# A helical minibinder against a bacterial metallopeptidase family protein

The starting design is a 90-residue minibinder that rests its second and fourth helices against a bacterial protein of the metallopeptidase family.

Target sequence: MMTFEVFEETALEIAETFPEDLFQELNGGIMVRRHRRLHPAAQDHDLFVLGEYHVDRFLGRFIVLYYGSFELCFGYSSEEELRERIRKVLLHEFRHHLESLAGEYDLEIEDAVEISQYRYQKQIQKDLTESISGGRIDTADF

Starting binder sequence: SEKAREFLRRLSEAKSNAQIVRTLSEMAKSDPELMREVGEELNRVLEGKGLRIPLLEGSGEDEIWFELLIFFFKNRDAVVEAAREVLESQ

Here is the predicted structure of the unmutated complex.
Amino acid sequence: MMTFEVFEETALEIAETFPEDLFQELNGGIMVRRHRRLHPAAQDHDLFVLGEYHVDRFLGRFIVLYYGSFELCFGYSSEEELRERIRKVLLHEFRHHLESLAGEYDLEIEDAVEISQYRYQKQIQKDLTESISGGRIDTADF
Amino acid sequence: SEKAREFLRRLSEAKSNAQIVRTLSEMAKSDPELMREVGEELNRVLEGKGLRIPLLEGSGEDEIWFELLIFFFKNRDAVVEAAREVLESQ
């Protein structure tokens, strides 16, 4: 696993590859936090937030990445795999940003569907086996 | 498909970045495979113009959404023209 400092540098490096248009009105930029963040809907302390998009009265619009959640979910991944995961999380949060600017709320509905899928998959796992899958969100397609 | 033609028509009429974002989001909400279908339809015309949307195999929904968005932001006139050409060829 990357150190926090290398992770932060890597995330910013990846973000710099994105077109400047995506950063429109992203006043707070991208923040990287050391701690992990448990999703409020987690039932077994196994649903962690990797990134978030925020609109704050004082800080404006910004994206947060949670290094602690990446460390927990991808601690044994290669550097190449981790870079690709960071890229995917950033793209997801930038999609939130752009849809918020366009007045769209469709991604919020999509996130709710993904959480419902997670809950359903956890129920099936409990019924079939008492296995704990790591501490990450798996969003397998339907 | 008829859904793909509907979204191509909306793209051909787009006049702002907000309309493009809304169209992409509605396309993804309707059927995520439509984004790939529309992108491939556009590429058949765009390749003749020396342009190509990078729709990599195995890309997720957000990645396809962003590839389309980025391409549309940079090449809106070409996309509008390509969408019209696809619609006229059918």

None of these binders has been made or assayed; all structures and effects on binding are computed.

On binder helix 4, F66 lies among target L22, L91, F94, R95 and L98, with W65 alongside on target R95, L98 and E99. Binder E61 and D62 form salt bridges with target R95, D62 also hydrogen-bonds to target H92, and binder I70 meets target P19. On helix 2, A18 and V21 cover target A102, S25 hydrogen-bonds to target E99, and R22 pairs with target E104. Like charges approach each other where binder E26 nears target E104 and binder E63 nears target E84.

Each variant is built on and compared with the reference, the best design so far. Mutations always refer to the binder.

## 1. S25Y

S25Y, on helix 2, is predicted to be deleterious. The serine hydrogen-bonds to target E99, whereas the tyrosine variant cannot be placed reliably on the target. Tyrosine keeps a hydroxyl but carries it at the end of a bulky ring, probably too far out for the same bond. The starting design remains the reference.

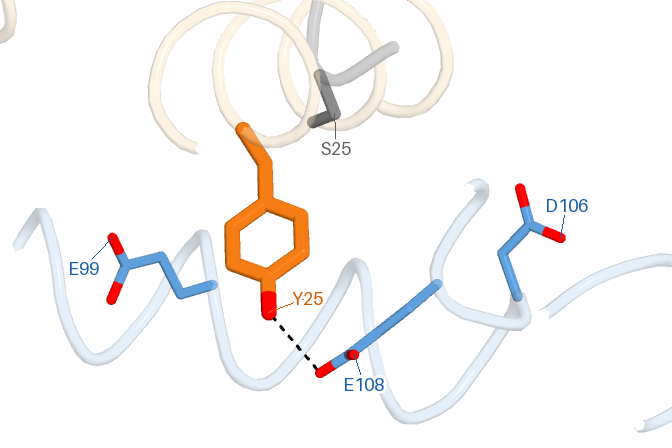
S25Y is shown with the old side chain in gray, the new one in orange, and target E99, D106 and E108 in blue. Dashes in these pictures mark polar contacts in a single prediction; the description keeps to bonds found in a majority of the models.

## 2. E67A+I70M

Predicted affinity rises with E67A+I70M, both on helix 4. Position 67 has no lasting target contact before or after, and M70 gives up the isoleucine's contact with target P19. The binder shifts, however, and its R22 gains a hydrogen bond to the backbone of target A102. That adjustment may account for the gain, though neither mutation can be credited alone. Both are carried forward.

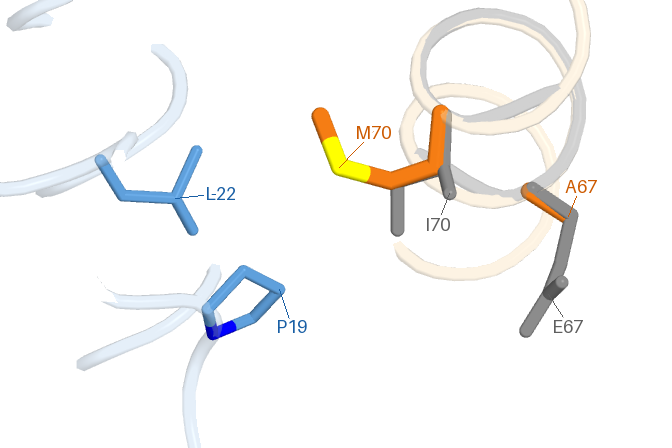
I70M and E67A appear with target P19 and L22, the old binder superimposed on the new pose.

## 3. P54V+E63A

The modelled interaction gets weaker with P54V+E63A. In the reference, E63 on helix 4 forms a salt bridge with target R87 and lies against target L91. Alanine only grazes that leucine, and the binder moves. The lost contacts may be worth more than relief from the nearby charge of target E84. Loop position 54 stays out of the interface, although removing its proline could loosen the binder. Neither mutation is kept.

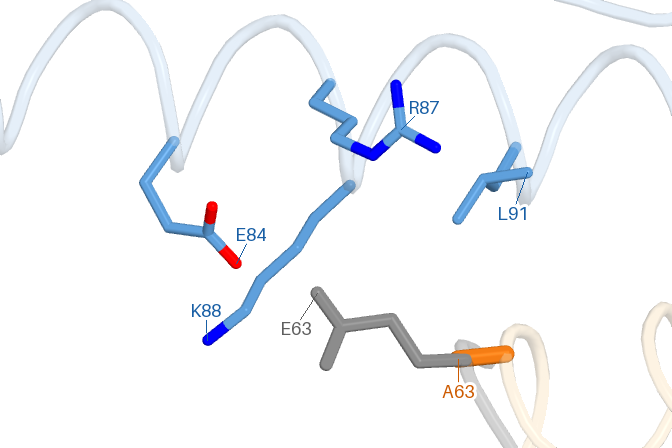
E63A is shown near target E84, R87, K88 and L91.

## 4. F73R

F73R is predicted to be strongly beneficial. The phenylalanine, on helix 4, has no persistent partner on the target, while arginine forms a salt bridge with target D21 as the pose adjusts. A long, positively charged side chain appears well suited to reaching this acid beside the hydrophobic patch. The variant becomes the reference.

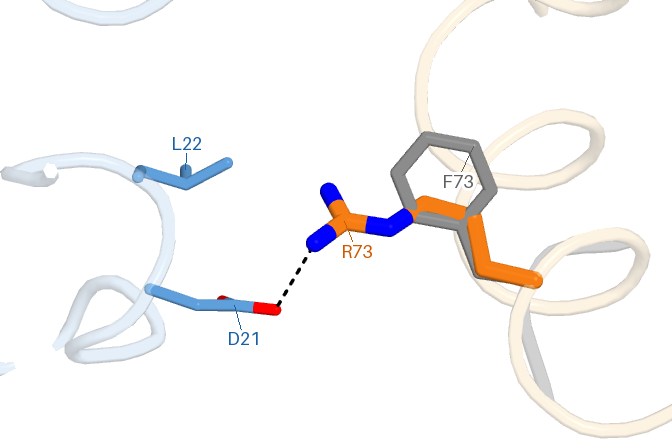
F73R is shown with target D21 and L22, the old binder overlaid on the new pose.

## 5. V21H+D62Y

With V21H+D62Y, predicted affinity falls sharply. In the reference, binder V21 rests on target E99 and A102, while D62 touches target L91, hydrogen-bonds to H92 and pairs with R95. No dependable pose emerges for the variant. Tyrosine removes the charge and histidine puts a larger, polar ring in place of valine, so either could be responsible. The pair is discarded.

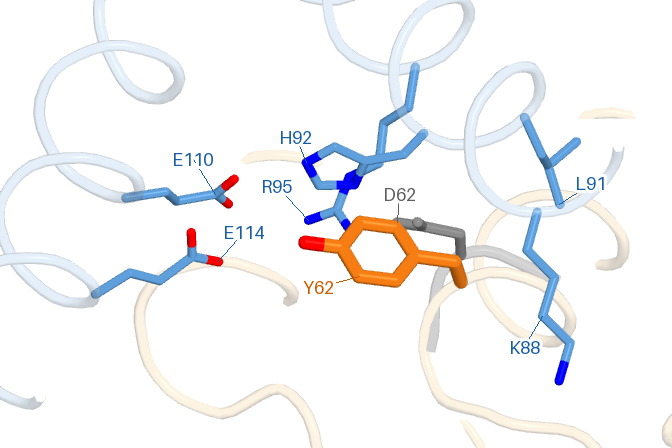
D62Y is overlaid on the earlier pose among target K88, L91, H92, R95, E110 and E114.

## 6. K3E+M35L

K3E+M35L makes the modelled interaction stronger. Neither position 3 on helix 1 nor position 35 on helix 3 engages the target steadily in either design, so the contacts do not explain the result. An effect on overall charge or internal packing is possible. Both mutations join the reference.

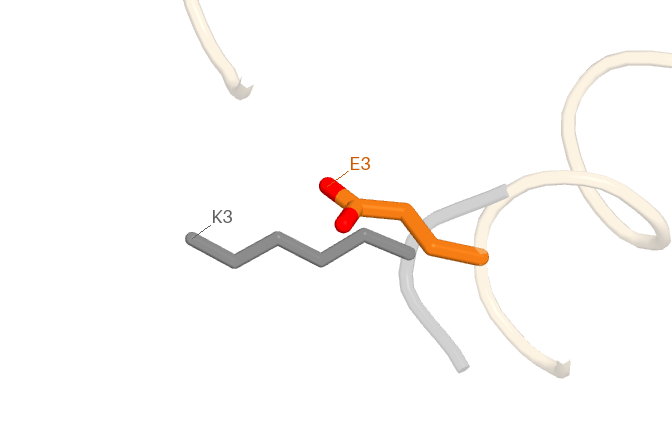
K3E is shown with no target residue near enough to draw.

## 7. L69V+V79A

The pair L69V+V79A is predicted to be beneficial. Position 69 on helix 4 brushes target L98 as either leucine or valine, and position 79 on helix 5 makes no sustained contact. The visible difference is next door, where binder M70 now settles against target P19. The smaller side chains may allow this adjustment, but their contributions cannot be separated. Both are retained.

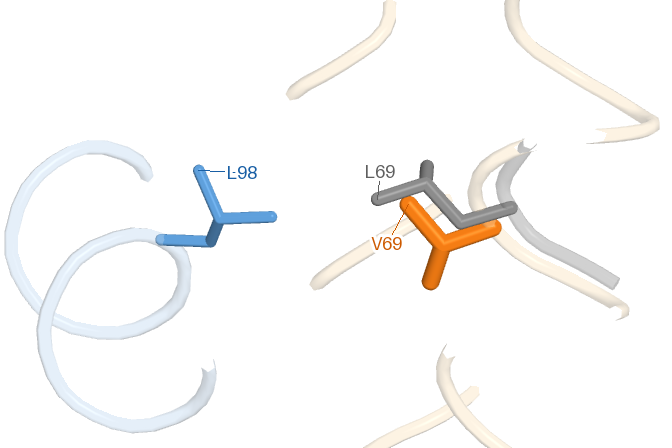
L69V is shown beside target L98.

## 8. V21I+M70I

Predicted affinity falls with V21I+M70I. Binder I21 keeps the valine's contacts with target E99 and A102 and also reaches L98, while the restored isoleucine at 70 only skims target P19. Looser packing at 70 or crowding at 21 could explain the loss; an added contact does not guarantee a better design. The reference is unchanged.

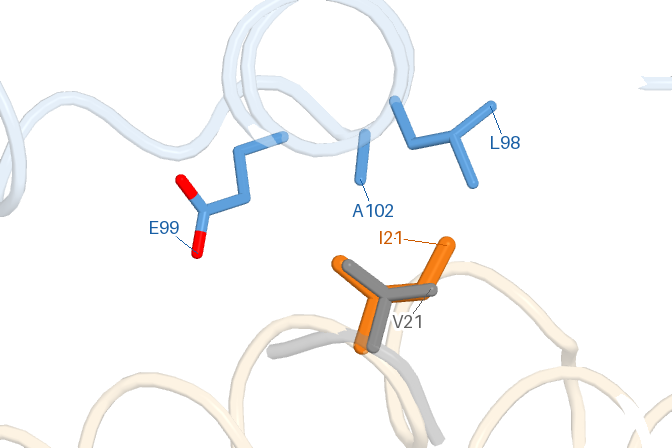
V21I is shown against target L98, E99 and A102.

## 9. R22Y+F66Y

R22Y+F66Y is predicted to be strongly deleterious. Binder Y22 loses the arginine's hydrogen bond to the target A102 backbone and its contact with E104. In the shifted pose, Y66 still meets target L22 and L91 but leaves F94, R95 and L98. Burying a hydroxyl in this largely nonpolar site is plausibly costly, though the loss on helix 2 may matter as much. Binder E26 also moves away from the like charge of target E104, evidently without compensating. The variant is set aside.

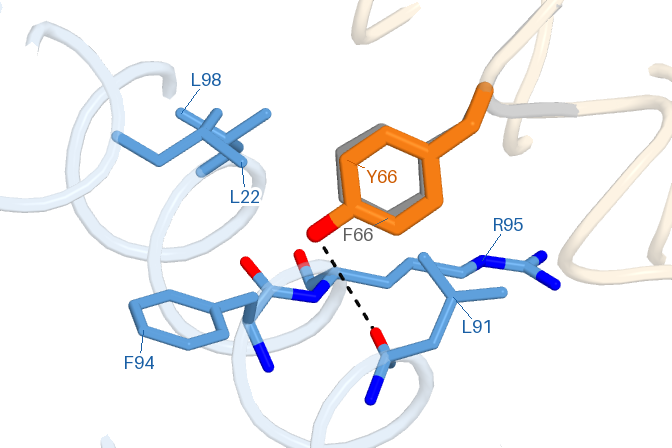
F66Y appears among target L22, L91, F94, R95 and L98, with the old binder superimposed on the new pose.

## 10. W65I+F66W

The modelled interaction gets much weaker with W65I+F66W. In the reference, these helix 4 neighbors share target R95 and L98, with F66 extending to target L22, L91 and F94. The variant has no trustworthy placement. Isoleucine lacks the broad face of tryptophan at 65, and tryptophan may be too large at 66, so moving the big ring along by one residue seems a poor exchange. Neither change is kept.

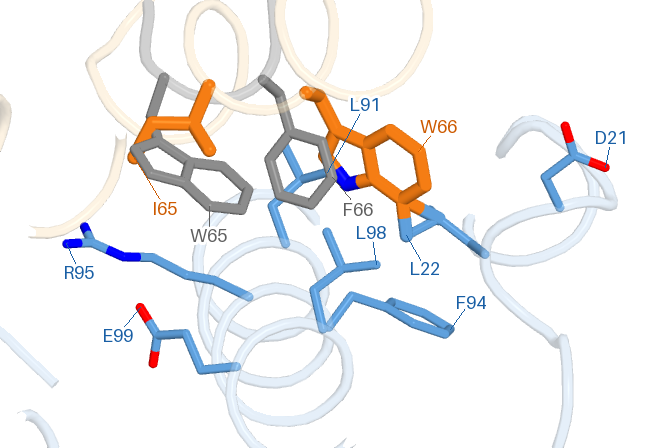
F66W and W65I are shown with target D21, L22, L91, F94, R95, L98 and E99.

## 11. W65T+F66Y

Predicted affinity drops steeply for W65T+F66Y. The reference's aromatic packing around target R95 and L98 gives way to an uncertain pose, so new contacts cannot be read. Threonine is probably too small to cover the surface under W65, and tyrosine again brings a polar group to the hydrophobic site. The reference stands.

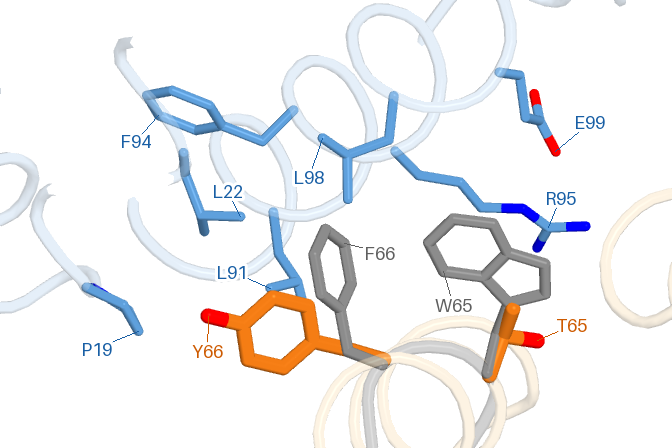
F66Y and W65T are overlaid on the earlier pose with target P19, L22, L91, F94, R95, L98 and E99.

## 12. W65H

On its own, W65H is predicted to be highly deleterious. Histidine keeps the contact with target R95 but loses those with L98 and E99. The effect spreads to binder F66, which leaves target F94, R95 and L98 and picks up P19. This single mutation suggests that the large indole both covers the target helix and helps seat its neighbor, which a smaller, more polar ring does poorly. Tryptophan stays.

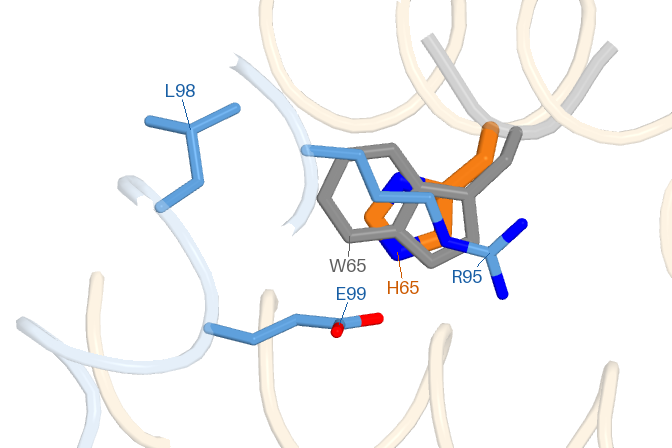
W65H is shown beside target R95, L98 and E99.

## 13. R22E+F66M

R22E+F66M greatly weakens the modelled interaction. Methionine preserves the phenylalanine's contacts except that with target R95, while binder E22 no longer engages target A102 or E104. The binder shifts: on helix 4, V69 gains packing with target L98, and M70 with target D21 and L22, but on helix 2, A18 leaves target A102 and S25 leaves target E99. Repulsion between the new glutamate and target E104 may dislodge helix 2, though losing the rigid ring at 66 could also contribute. Both mutations are dropped.

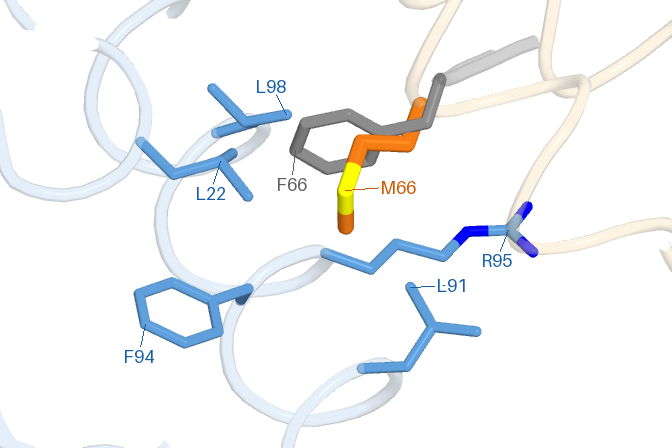
F66M is shown among target L22, L91, F94, R95 and L98.

## 14. V21A+D62N

A large fall in predicted affinity follows V21A+D62N. Binder A21 loses target E99 and scarcely reaches A102, and binder S25 also loses its packing against target E99. N62 hydrogen-bonds to target H92 and R95 and still touches L91, but the salt bridge and the packing on H92 are gone. A neutral amide may be an inadequate substitute for the carboxylate, or alanine may leave a gap beneath helix 2, or both. The variant is not adopted.

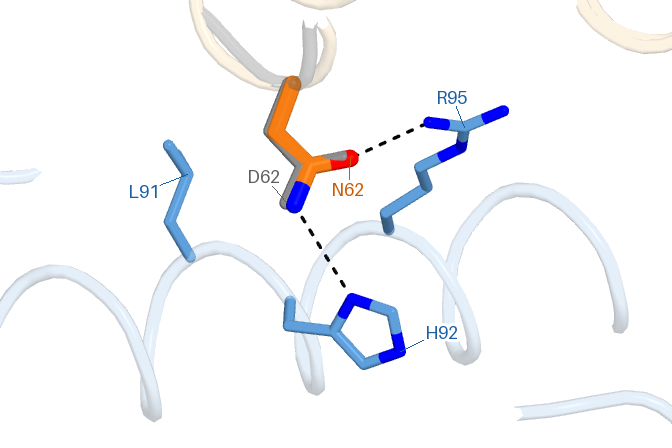
D62N appears with target L91, H92 and R95, the old binder overlaid on the new pose.

## 15. S25R+W65Q

The combination S25R+W65Q is predicted to be severely deleterious. Both original residues contact target E99, and without them the binder's position is unresolved. Arginine might complement that acid in charge, but like tyrosine it may be too bulky at 25. Glutamine meanwhile removes the ring that covers target R95 and L98. The reference is retained.

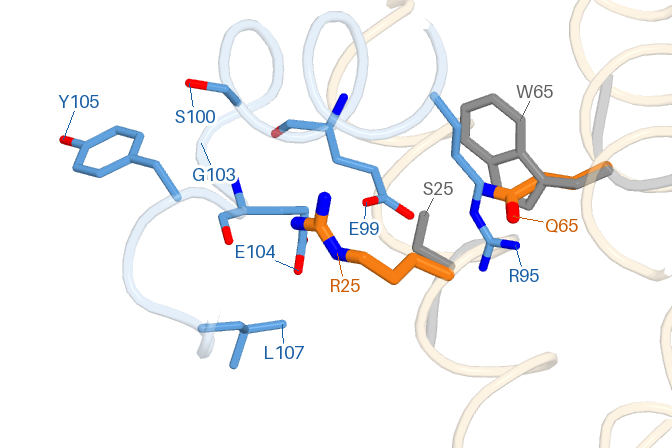
S25R and W65Q are superimposed on the earlier pose with target R95, E99, S100, G103, E104, Y105 and L107.

## 16. S25A+E26P

With S25A+E26P, the modelled interaction becomes far weaker. Binder A25 touches target E99 and E104 but cannot make the serine's hydrogen bond. P26 removes the like charge near target E104 and makes only glancing contact with target D106. Because proline lacks the backbone NH used in helical hydrogen bonding, distortion of helix 2 is a plausible cause alongside the missing hydroxyl. Neither mutation is carried forward.

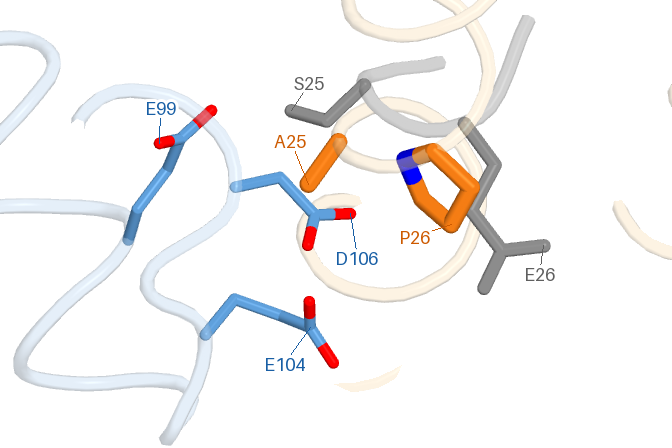
S25A and E26P are shown near target E99, E104 and D106.

## 17. D62F+W65Y

D62F+W65Y lowers predicted affinity by a wide margin. No reliable arrangement of the complex is found. Phenylalanine can supply neither the aspartate's hydrogen bond to target H92 nor its salt bridge to target R95, and tyrosine offers less surface than tryptophan to target R95, L98 and E99. Altering both partners of that arginine probably undermines the center of the interface. The variant is rejected.

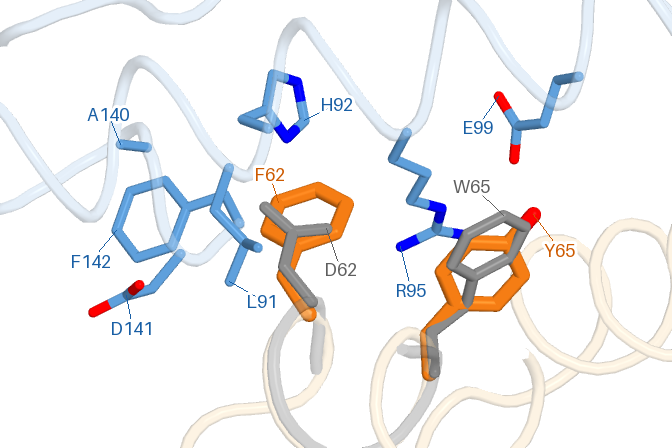
D62F and W65Y are overlaid on the earlier pose with target L91, H92, R95, E99, A140, D141 and F142.

## The resulting design and what the target favors

The best design is variant 7, which carries K3E+M35L+E67A+L69V+I70M+F73R+V79A. Its predicted affinity is far above that of the starting design, and its interface is modelled with confidence.

Final binder sequence: SEEAREFLRRLSEAKSNAQIVRTLSEMAKSDPELLREVGEELNRVLEGKGLRIPLLEGSGEDEIWFALVMFFRKNRDAAVEAAREVLESQ

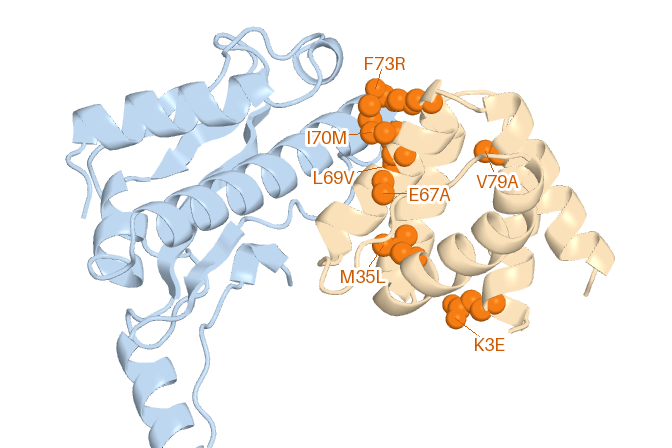
The whole final complex is shown with the target in pale blue, the binder in pale orange, and side chains that differ from the start as orange spheres.

The predictions favor an aromatic center on binder helix 4, with tryptophan at 65 across target R95, L98 and E99, and phenylalanine at 66 in the patch around target L22, L91 and F94. The case for W65 is direct, whereas F66 is only ever changed alongside another residue. Around this center they favor complementary charges: aspartate at 62 for target H92 and R95, glutamate at 63 for target R87, and arginine at 73 for target D21, the one gain traceable to a single mutation. Binder E61 also pairs with target R95 but is never varied, and methionine at 70 suits target P19 in the final context.

On helix 2, the favored residues are a compact valine at 21, a small hydrogen-bonding serine at 25 for target E99, and arginine at 22 for the backbone of target A102. Although much of the evidence comes from paired mutations, the predictions argue against bulk at 25, proline at 26, loss of the charges at 22, 62 and 63, a smaller side chain at 65, and replacement of F66. The modelled gains come from keeping the center intact while changing its rim and positions away from the interface.